# Interface variants of a minibinder against a Streptomyces head-tail adaptor protein

The target was a head-tail adaptor protein from Streptomyces.

Target sequence: MYVATTTVSVLGDTTEDEFGDETDGTTVLAADIPAALVEATRTAMEPVTGTPRIVRTHVCRLPPGTAVDESHRIKDEVTGEIYIVVAVTRNANPFLAQPLRADLKRTGRAA

Starting binder sequence: SYEEAYERGMELYNIVQEVKKKDPDAYNKLMDEFYDDFMKVNREIFLVRGTYKPGDKEYDKKMDKLYDKNEKLYLDMKKKAEEYLNQ

All structures and binding changes were computed rather than measured, and reflect a model's assessment of each interface.

## Binder helices 1 and 2 against the target's loops

In the binder's R43Q mutant, predicted binding was weaker than in the starting design, which was retained. R43, on helix 2, had rested against target P63 and P64 while hydrogen bonding to T66 and the P64 backbone. The mutant could not be placed reliably, but glutamine, shorter and uncharged, was probably unable to reproduce this arrangement.

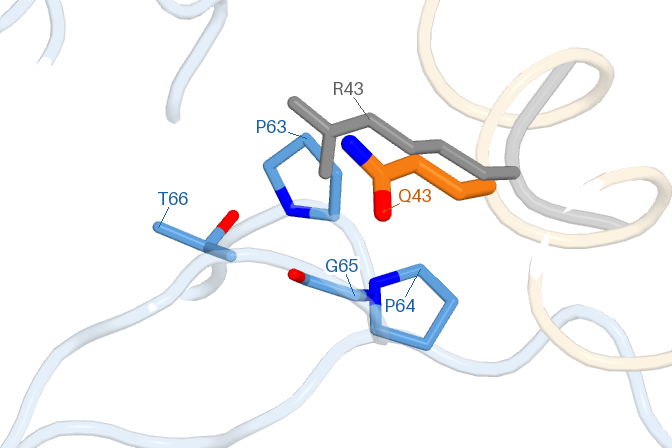
R43Q beside target P63, P64, G65 and T66, with the old side chain in gray, the new one in orange and target residues in blue. Only one of the repeated predictions is pictured each time, with dashes for its possible hydrogen bonds; some don't hold up in repeat predictions, and the text doesn't count them.

The paired swaps Y2Q/N42W were predicted to destabilize the complex greatly and were discarded. Binder Y2, on helix 1, had hydrogen bonded to target Q98, while N42, on helix 2, had bonded to the target's F95 backbone and lain against L96 and A97. No dependable structure emerged. Tryptophan may have been too bulky beside this loop, although its effect was not isolated.

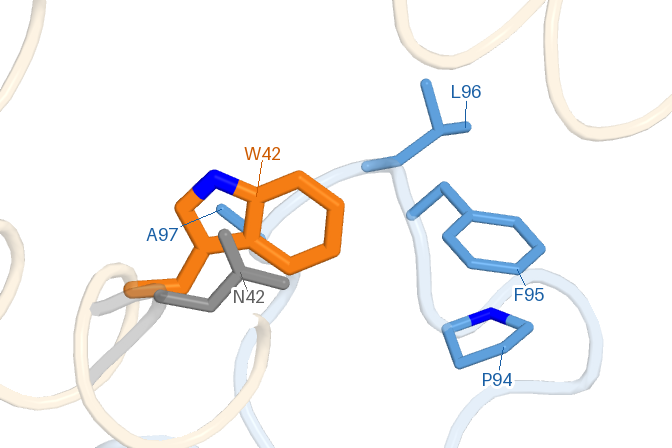
N42W with target P94, F95, L96 and A97.

With M10Q/L47I, modelled binding rose, and this mutant became the best design so far. On helix 1, M10 had only grazed target N93 and L96, whereas the glutamine amide formed a hydrogen bond to N93. On helix 2, isoleucine preserved leucine's contacts with target P34 and P63. The new bond offered a plausible explanation, but a better fit against the prolines could also have contributed.

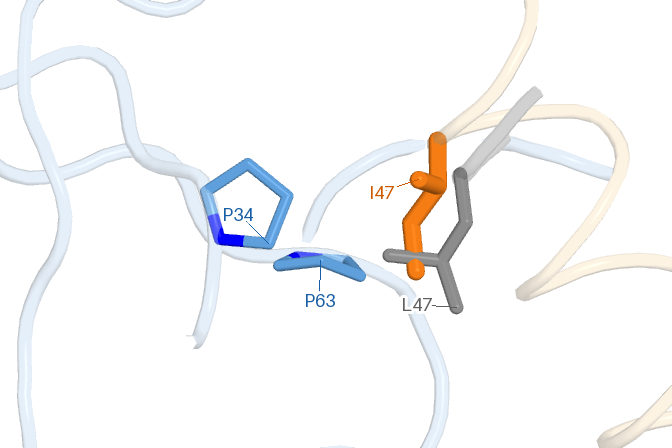
L47I with target P34 and P63.

## The middle of helix 2 and its neighbours

The L12V/F46A mutant was expected to bind less avidly than the best design so far and was set aside. Valine on helix 1 still reached target F95. Binder F46, however, had covered target Y2, L62, P63, P64, Q98 and P99, and alanine retained only P63. Hydrogen bonds from binder Y2 to target Q98 and from the binder's G9 backbone to target N93 also disappeared, suggesting a wider loosening.

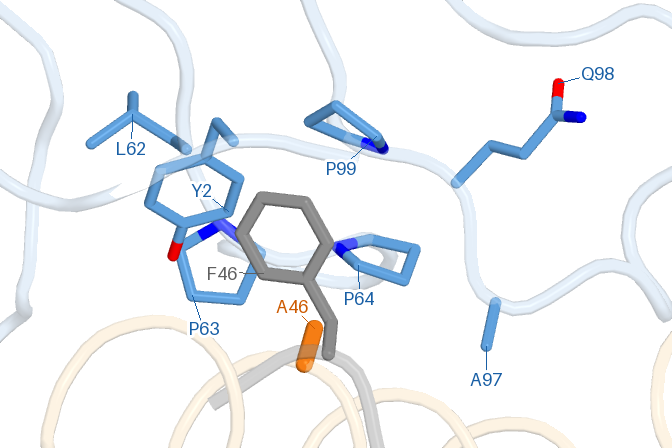
F46A with target Y2, L62, P63, P64, Q98 and P99.

In the F46S/N70H mutant, predicted binding was stronger, and both swaps were carried forward. S46 touched only target P64, but H70 on helix 3 hydrogen bonded to the target's F95 backbone, where asparagine had made no lasting contact. Binder N42 also gained bonds to the backbones of target P94 and L96. The aromatic ring was therefore dispensable in this combination, perhaps because polar contacts compensated for the lost packing.

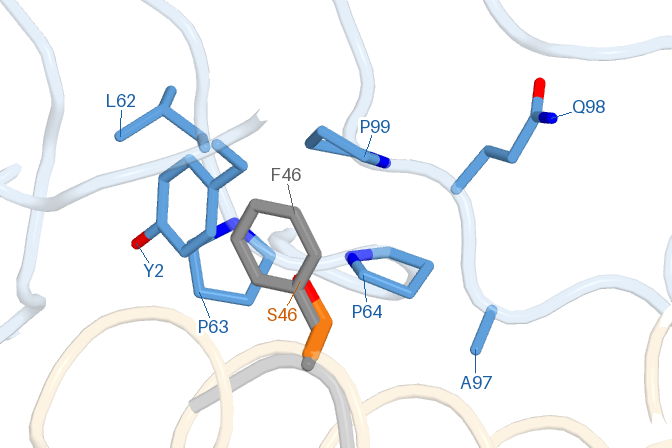
F46S with target Y2, L62, P63, P64, Q98 and P99.

The N42D/R49F swaps severely destabilized the modelled complex and were not kept. Binder N42 had bonded to the backbones of target P94, F95 and L96, while R49, farther along helix 2, had merely brushed target Y2. The mutant's placement was uncertain. Aspartate lacks asparagine's hydrogen bond donor and may have set a negative charge against backbone carbonyls, though R49F could have shared responsibility.

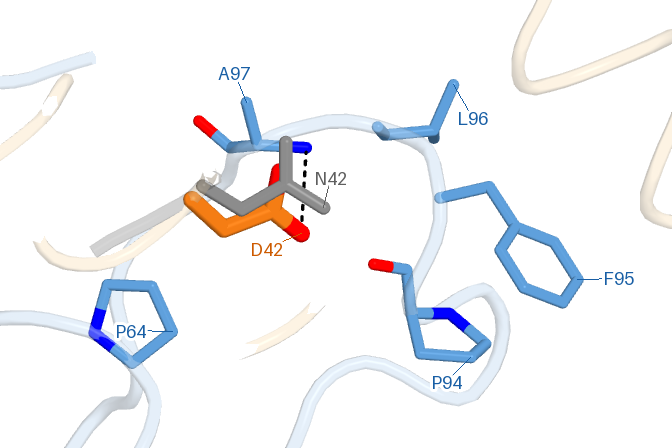
N42D with target P64, P94, F95, L96 and A97.

When Y2V/R43M was tried, predicted binding dropped, leaving the best design so far unchanged. Binder Y2 had only skimmed target Q98, and valine found no stable partner. M43 lay against target G65 but, lacking a polar tip, could not replace arginine's hydrogen bonds to P64 and T66. The backbone bond between binder G50 and target A4 was also lost. These missing polar contacts probably contributed to the decline.

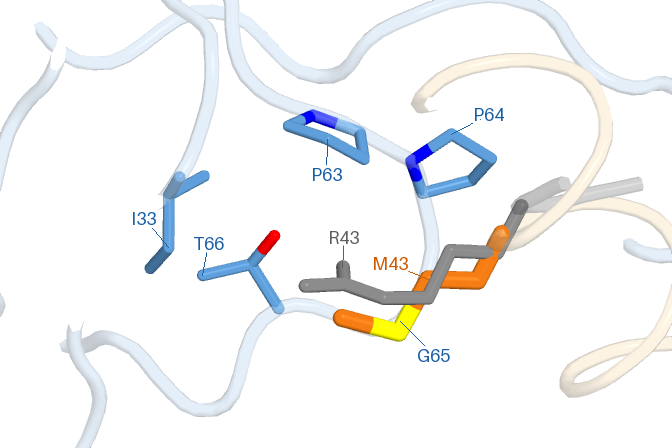
R43M with target I33, P63, P64, G65 and T66.

## The target's N-terminus and adjoining loops

The G50A mutant was expected to bind more avidly and became the best design so far. Alanine on helix 2 preserved the backbone hydrogen bond to target A4 and added packing against target Y2. Because this swap came alone, the gain could be assigned to it. The methyl group plausibly filled a small space, and alanine's preference for helices may also have steadied this segment.

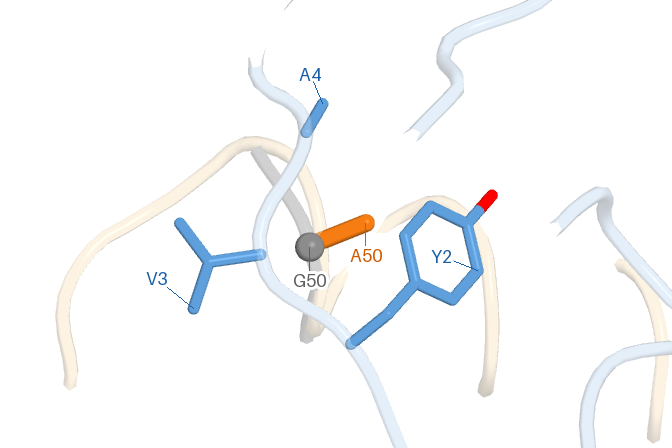
G50A with target Y2, V3 and A4.

In the Y2F/Q10S/L12T/N42H mutant, computed binding was far weaker, and no swap was retained. Binder Y2, Q10 and N42 had hydrogen bonded to target Q98, N93 and the P94 to L96 backbone, respectively, while binder L12 had touched target F95. The swaps removed a hydroxyl, shortened a polar side chain, made a hydrophobic contact more polar and replaced an amide with a ring. Without a reliable structure, their effects could not be separated.

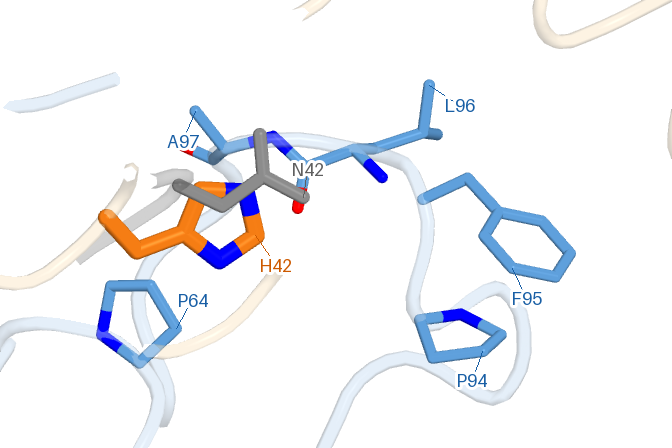
N42H, laid onto the earlier design's pose, with target P64 and P94 to A97.

The R43K/I47L swaps were predicted to destabilize the complex markedly and were rejected. Lysine scarcely reached target P63 and P64 and lacked arginine's hydrogen bonds. L47 still met target P34 and P63, while binder A50 gained contact with target P34 but lost its backbone bond to A4. Positive charge alone seemed insufficient at position 43, although the return to leucine may also have mattered.

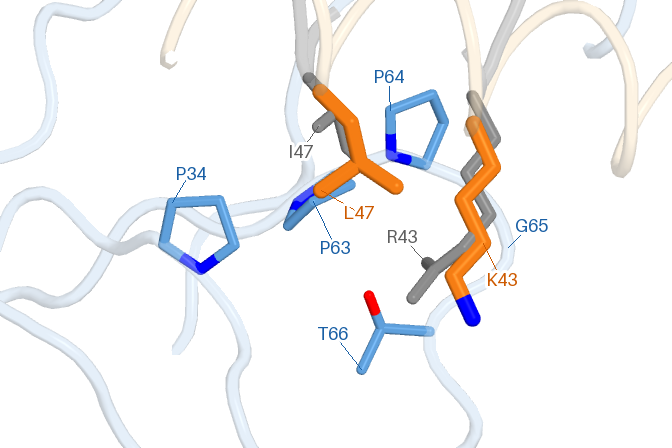
R43K and I47L with target P34, P63, P64, G65 and T66.

With Y6L/R43K, modelled binding fell steeply, and the best design so far stood. Binder Y6 on helix 1 had rested on target L96, whereas the smaller leucine made only glancing contact with L96 and Q98. K43 touched target P64 without hydrogen bonding, and binder Q10 lost its bond to target N93. This again suggested that lysine's amine was a poor substitute for the broad guanidinium group of arginine.

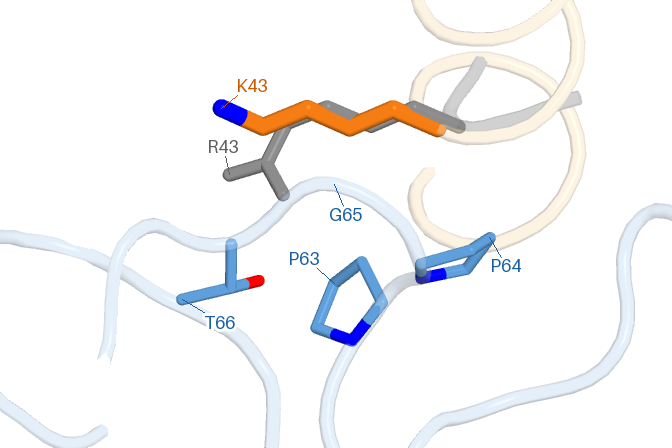
R43K with target P63, P64, G65 and T66.

The R49W mutant was expected to bind about as well as the best design so far and was not adopted. Arginine had lain against target M1, and tryptophan extended this contact to A97 and Q98. Binder Y2 also reached target M1, and binder A50 reached target P34. The added contacts brought no clear predicted benefit, for reasons the structure did not reveal.

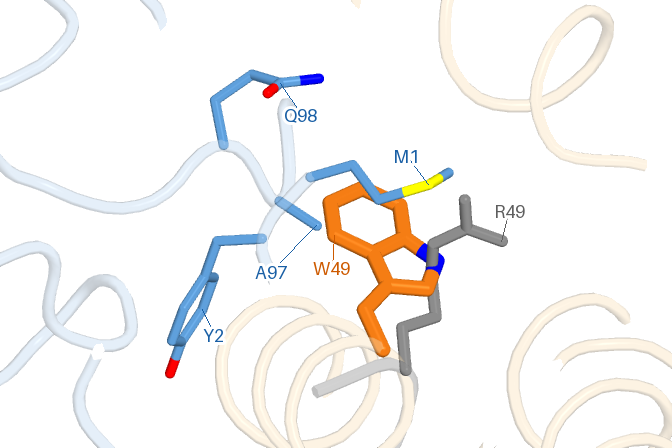
R49W with target M1, Y2, A97 and Q98.

## The length of helix 2 and the flanking helices

In the Y35H/M39E/I45L/R49W mutant, predicted binding was stronger, and all these helix 2 swaps were carried forward. H35 and L45 made lighter contact than their predecessors with target P94 and A97, respectively. E39 kept methionine's contact with target G65 but not with P64 or P94. W49 rested on target M1, now joined by binder Y2.

Binder N42 also lost its bonds to target P94 and L96, as did binder H70 its bond to target F95. The contacts thus did not explain the gain, and R49W alone had made little difference.

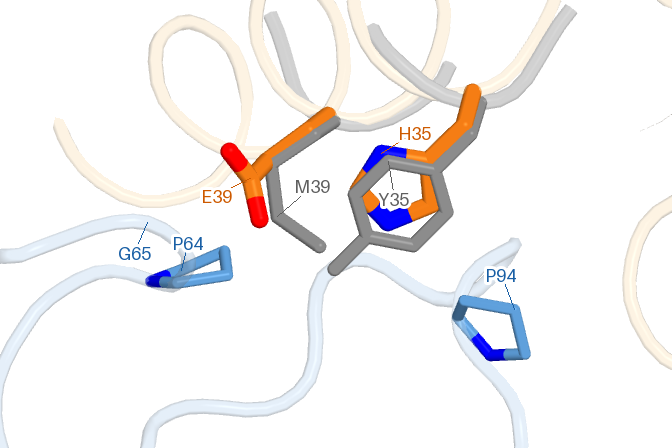
M39E and Y35H with target P64, G65 and P94.

The L12M/L45M/S46E/W49V swaps greatly destabilized the computed complex and were dropped. Binder L12, S46 and W49 had contacted target F95, P64 and M1, respectively, with binder L45 just reaching target A97. The mutant gave no trustworthy arrangement. Glutamate may have forced a charge against the target's prolines, but the smaller valine or the flexible methionines could also have disturbed packing.

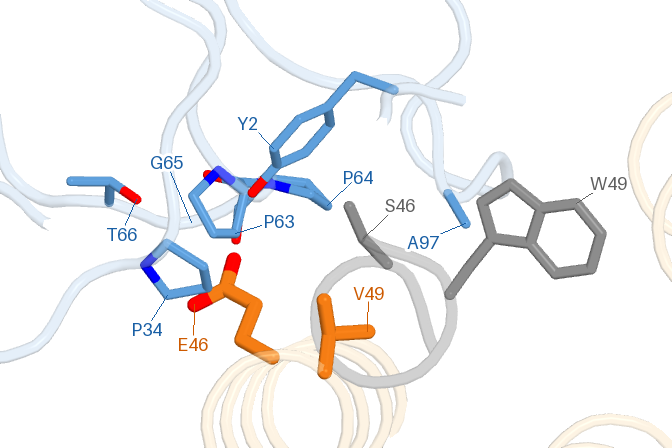
S46E and W49V, laid onto the earlier design's pose, with target Y2, P34, P63, P64 and A97.

When G9Q/W49F was tried, predicted binding dropped sharply, and neither swap was kept. Binder G9 on helix 1 had hydrogen bonded through its backbone to target N93, and binder W49 had leaned on target M1. The new contacts could not be established. Glycine permits a very close approach, so glutamine may have obstructed the target loop, although a cost from the smaller ring at position 49 remained possible.

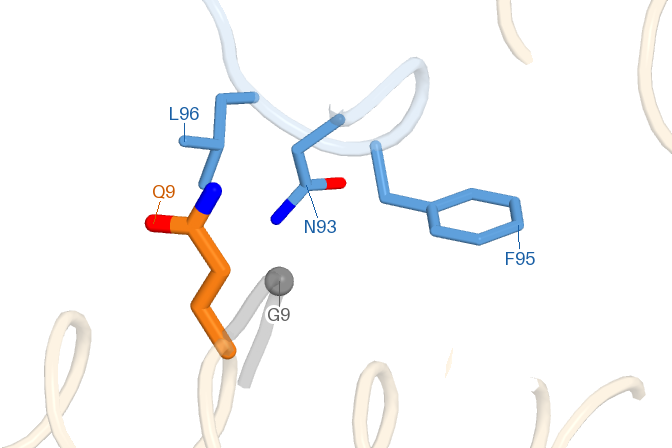
G9Q, laid onto the earlier design's pose, with target N93, F95 and L96.

The R43E/M77V mutant was expected to bind far less avidly and was discarded. Glutamate reversed the charge at position 43 and could not donate arginine's hydrogen bond to the target's P64 backbone. On helix 3, valine shortened a side chain that had reached target F95. Both loop contacts may have suffered, but the predicted structure was too uncertain to show this.

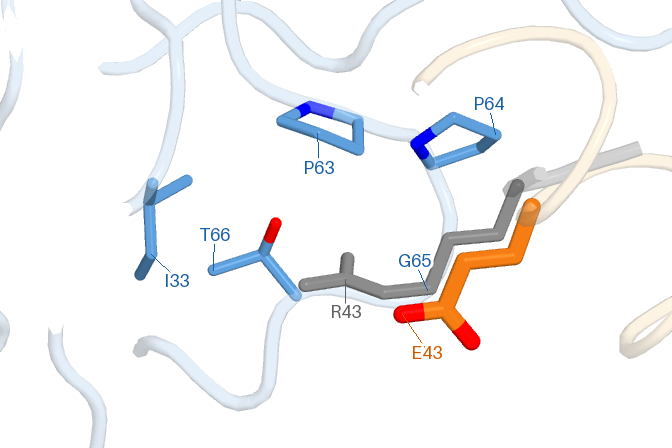
R43E with target I33, P63, P64, G65 and T66.

In the Q10M/L45V/S46T/A50S mutant, modelled binding was much weaker, so the best design so far remained. M10 touched target L96 instead of bonding to N93, while V45 and T46 met target A97 and P64. S50 contacted target P34 in place of Y2 and A4, and binder I47 and T51 lost hold of that proline. Binder N42 regained its bonds to target P94 and L96, but the losses elsewhere apparently outweighed them.

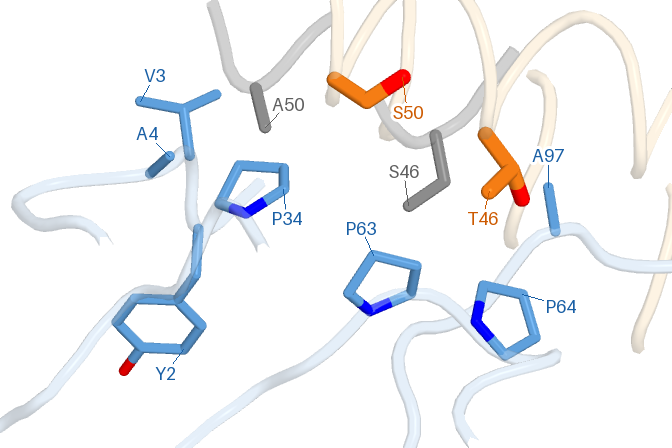
S46T and A50S with target Y2, A4, P34, P63 and P64.

The G9S/Q10S/F38D/R43Y swaps were predicted to destabilize the complex severely and were rejected. Binder G9 and Q10 had bonded to target N93, F38 on helix 2 had lain against target F95, and R43 had bonded to target P64 and T66. No reliable placement was found. Aspartate beside a hydrophobic ring and tyrosine in arginine's place were both plausible liabilities, but no single swap could be blamed.

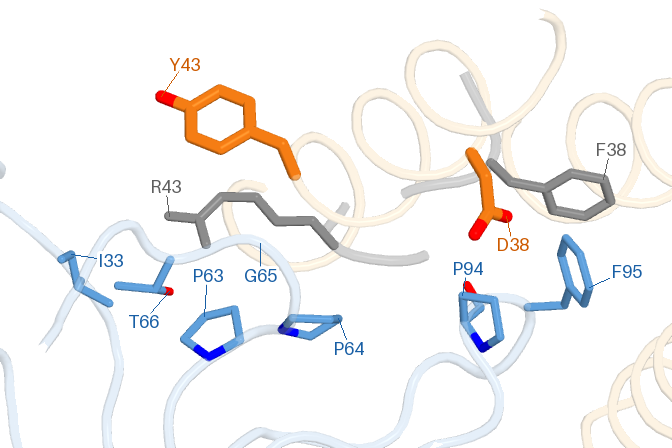
R43Y and F38D, laid onto the earlier design's pose, with target P63, P64, T66, P94 and F95.

## The interface as a whole

The best design overall was the Y35H/M39E/I45L/R49W mutant, which also carried M10Q/L47I, F46S/N70H and G50A. It was predicted to bind far better than the starting design, with a confidently modelled interface.

Final binder sequence: SYEEAYERGQELYNIVQEVKKKDPDAYNKLMDEFHDDFEKVNRELSIVWATYKPGDKEYDKKMDKLYDKHEKLYLDMKKKAEEYLNQ

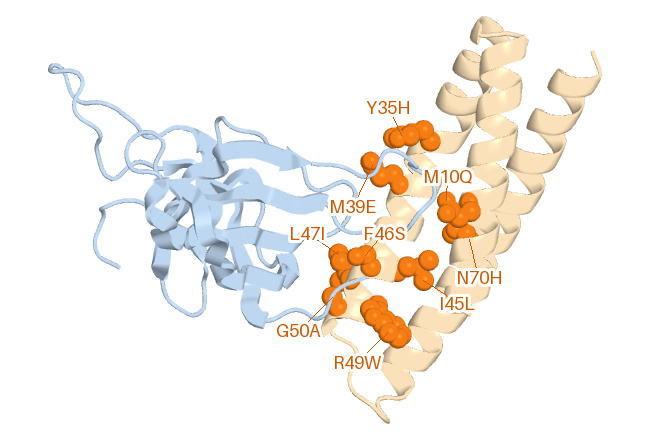
The whole final complex, with the target in pale blue, the binder in pale orange and side chains differing from the start as orange spheres.

The predictions favored a hydrophobic cradle for target F95, formed by binder L12, V16, M31, F38 and M77, with binder Y6 and Y13 against target L96 and P94. Polar contacts accompanied it: glycine at binder position 9 and glutamine at 10 engaged target N93, while asparagine at 42 bonded to the target's F95 backbone.

Along helix 2, the predictions favored arginine at 43 for target P64 and T66, a hydrophobic isoleucine at 47 for target P34 and P63, and alanine at 50 for target Y2 and A4. Position 46 accommodated serine in the company of H70, and position 49 accepted arginine or tryptophan against target M1.

Every mutant that replaced binder N42 or R43 had weaker predicted binding, though only R43Q was tested alone. On the less direct evidence of combined swaps, the predictions also disfavored enlarging binder G9, removing the Q10 amide, and placing acidic side chains at positions 38, 42, 43 or 46.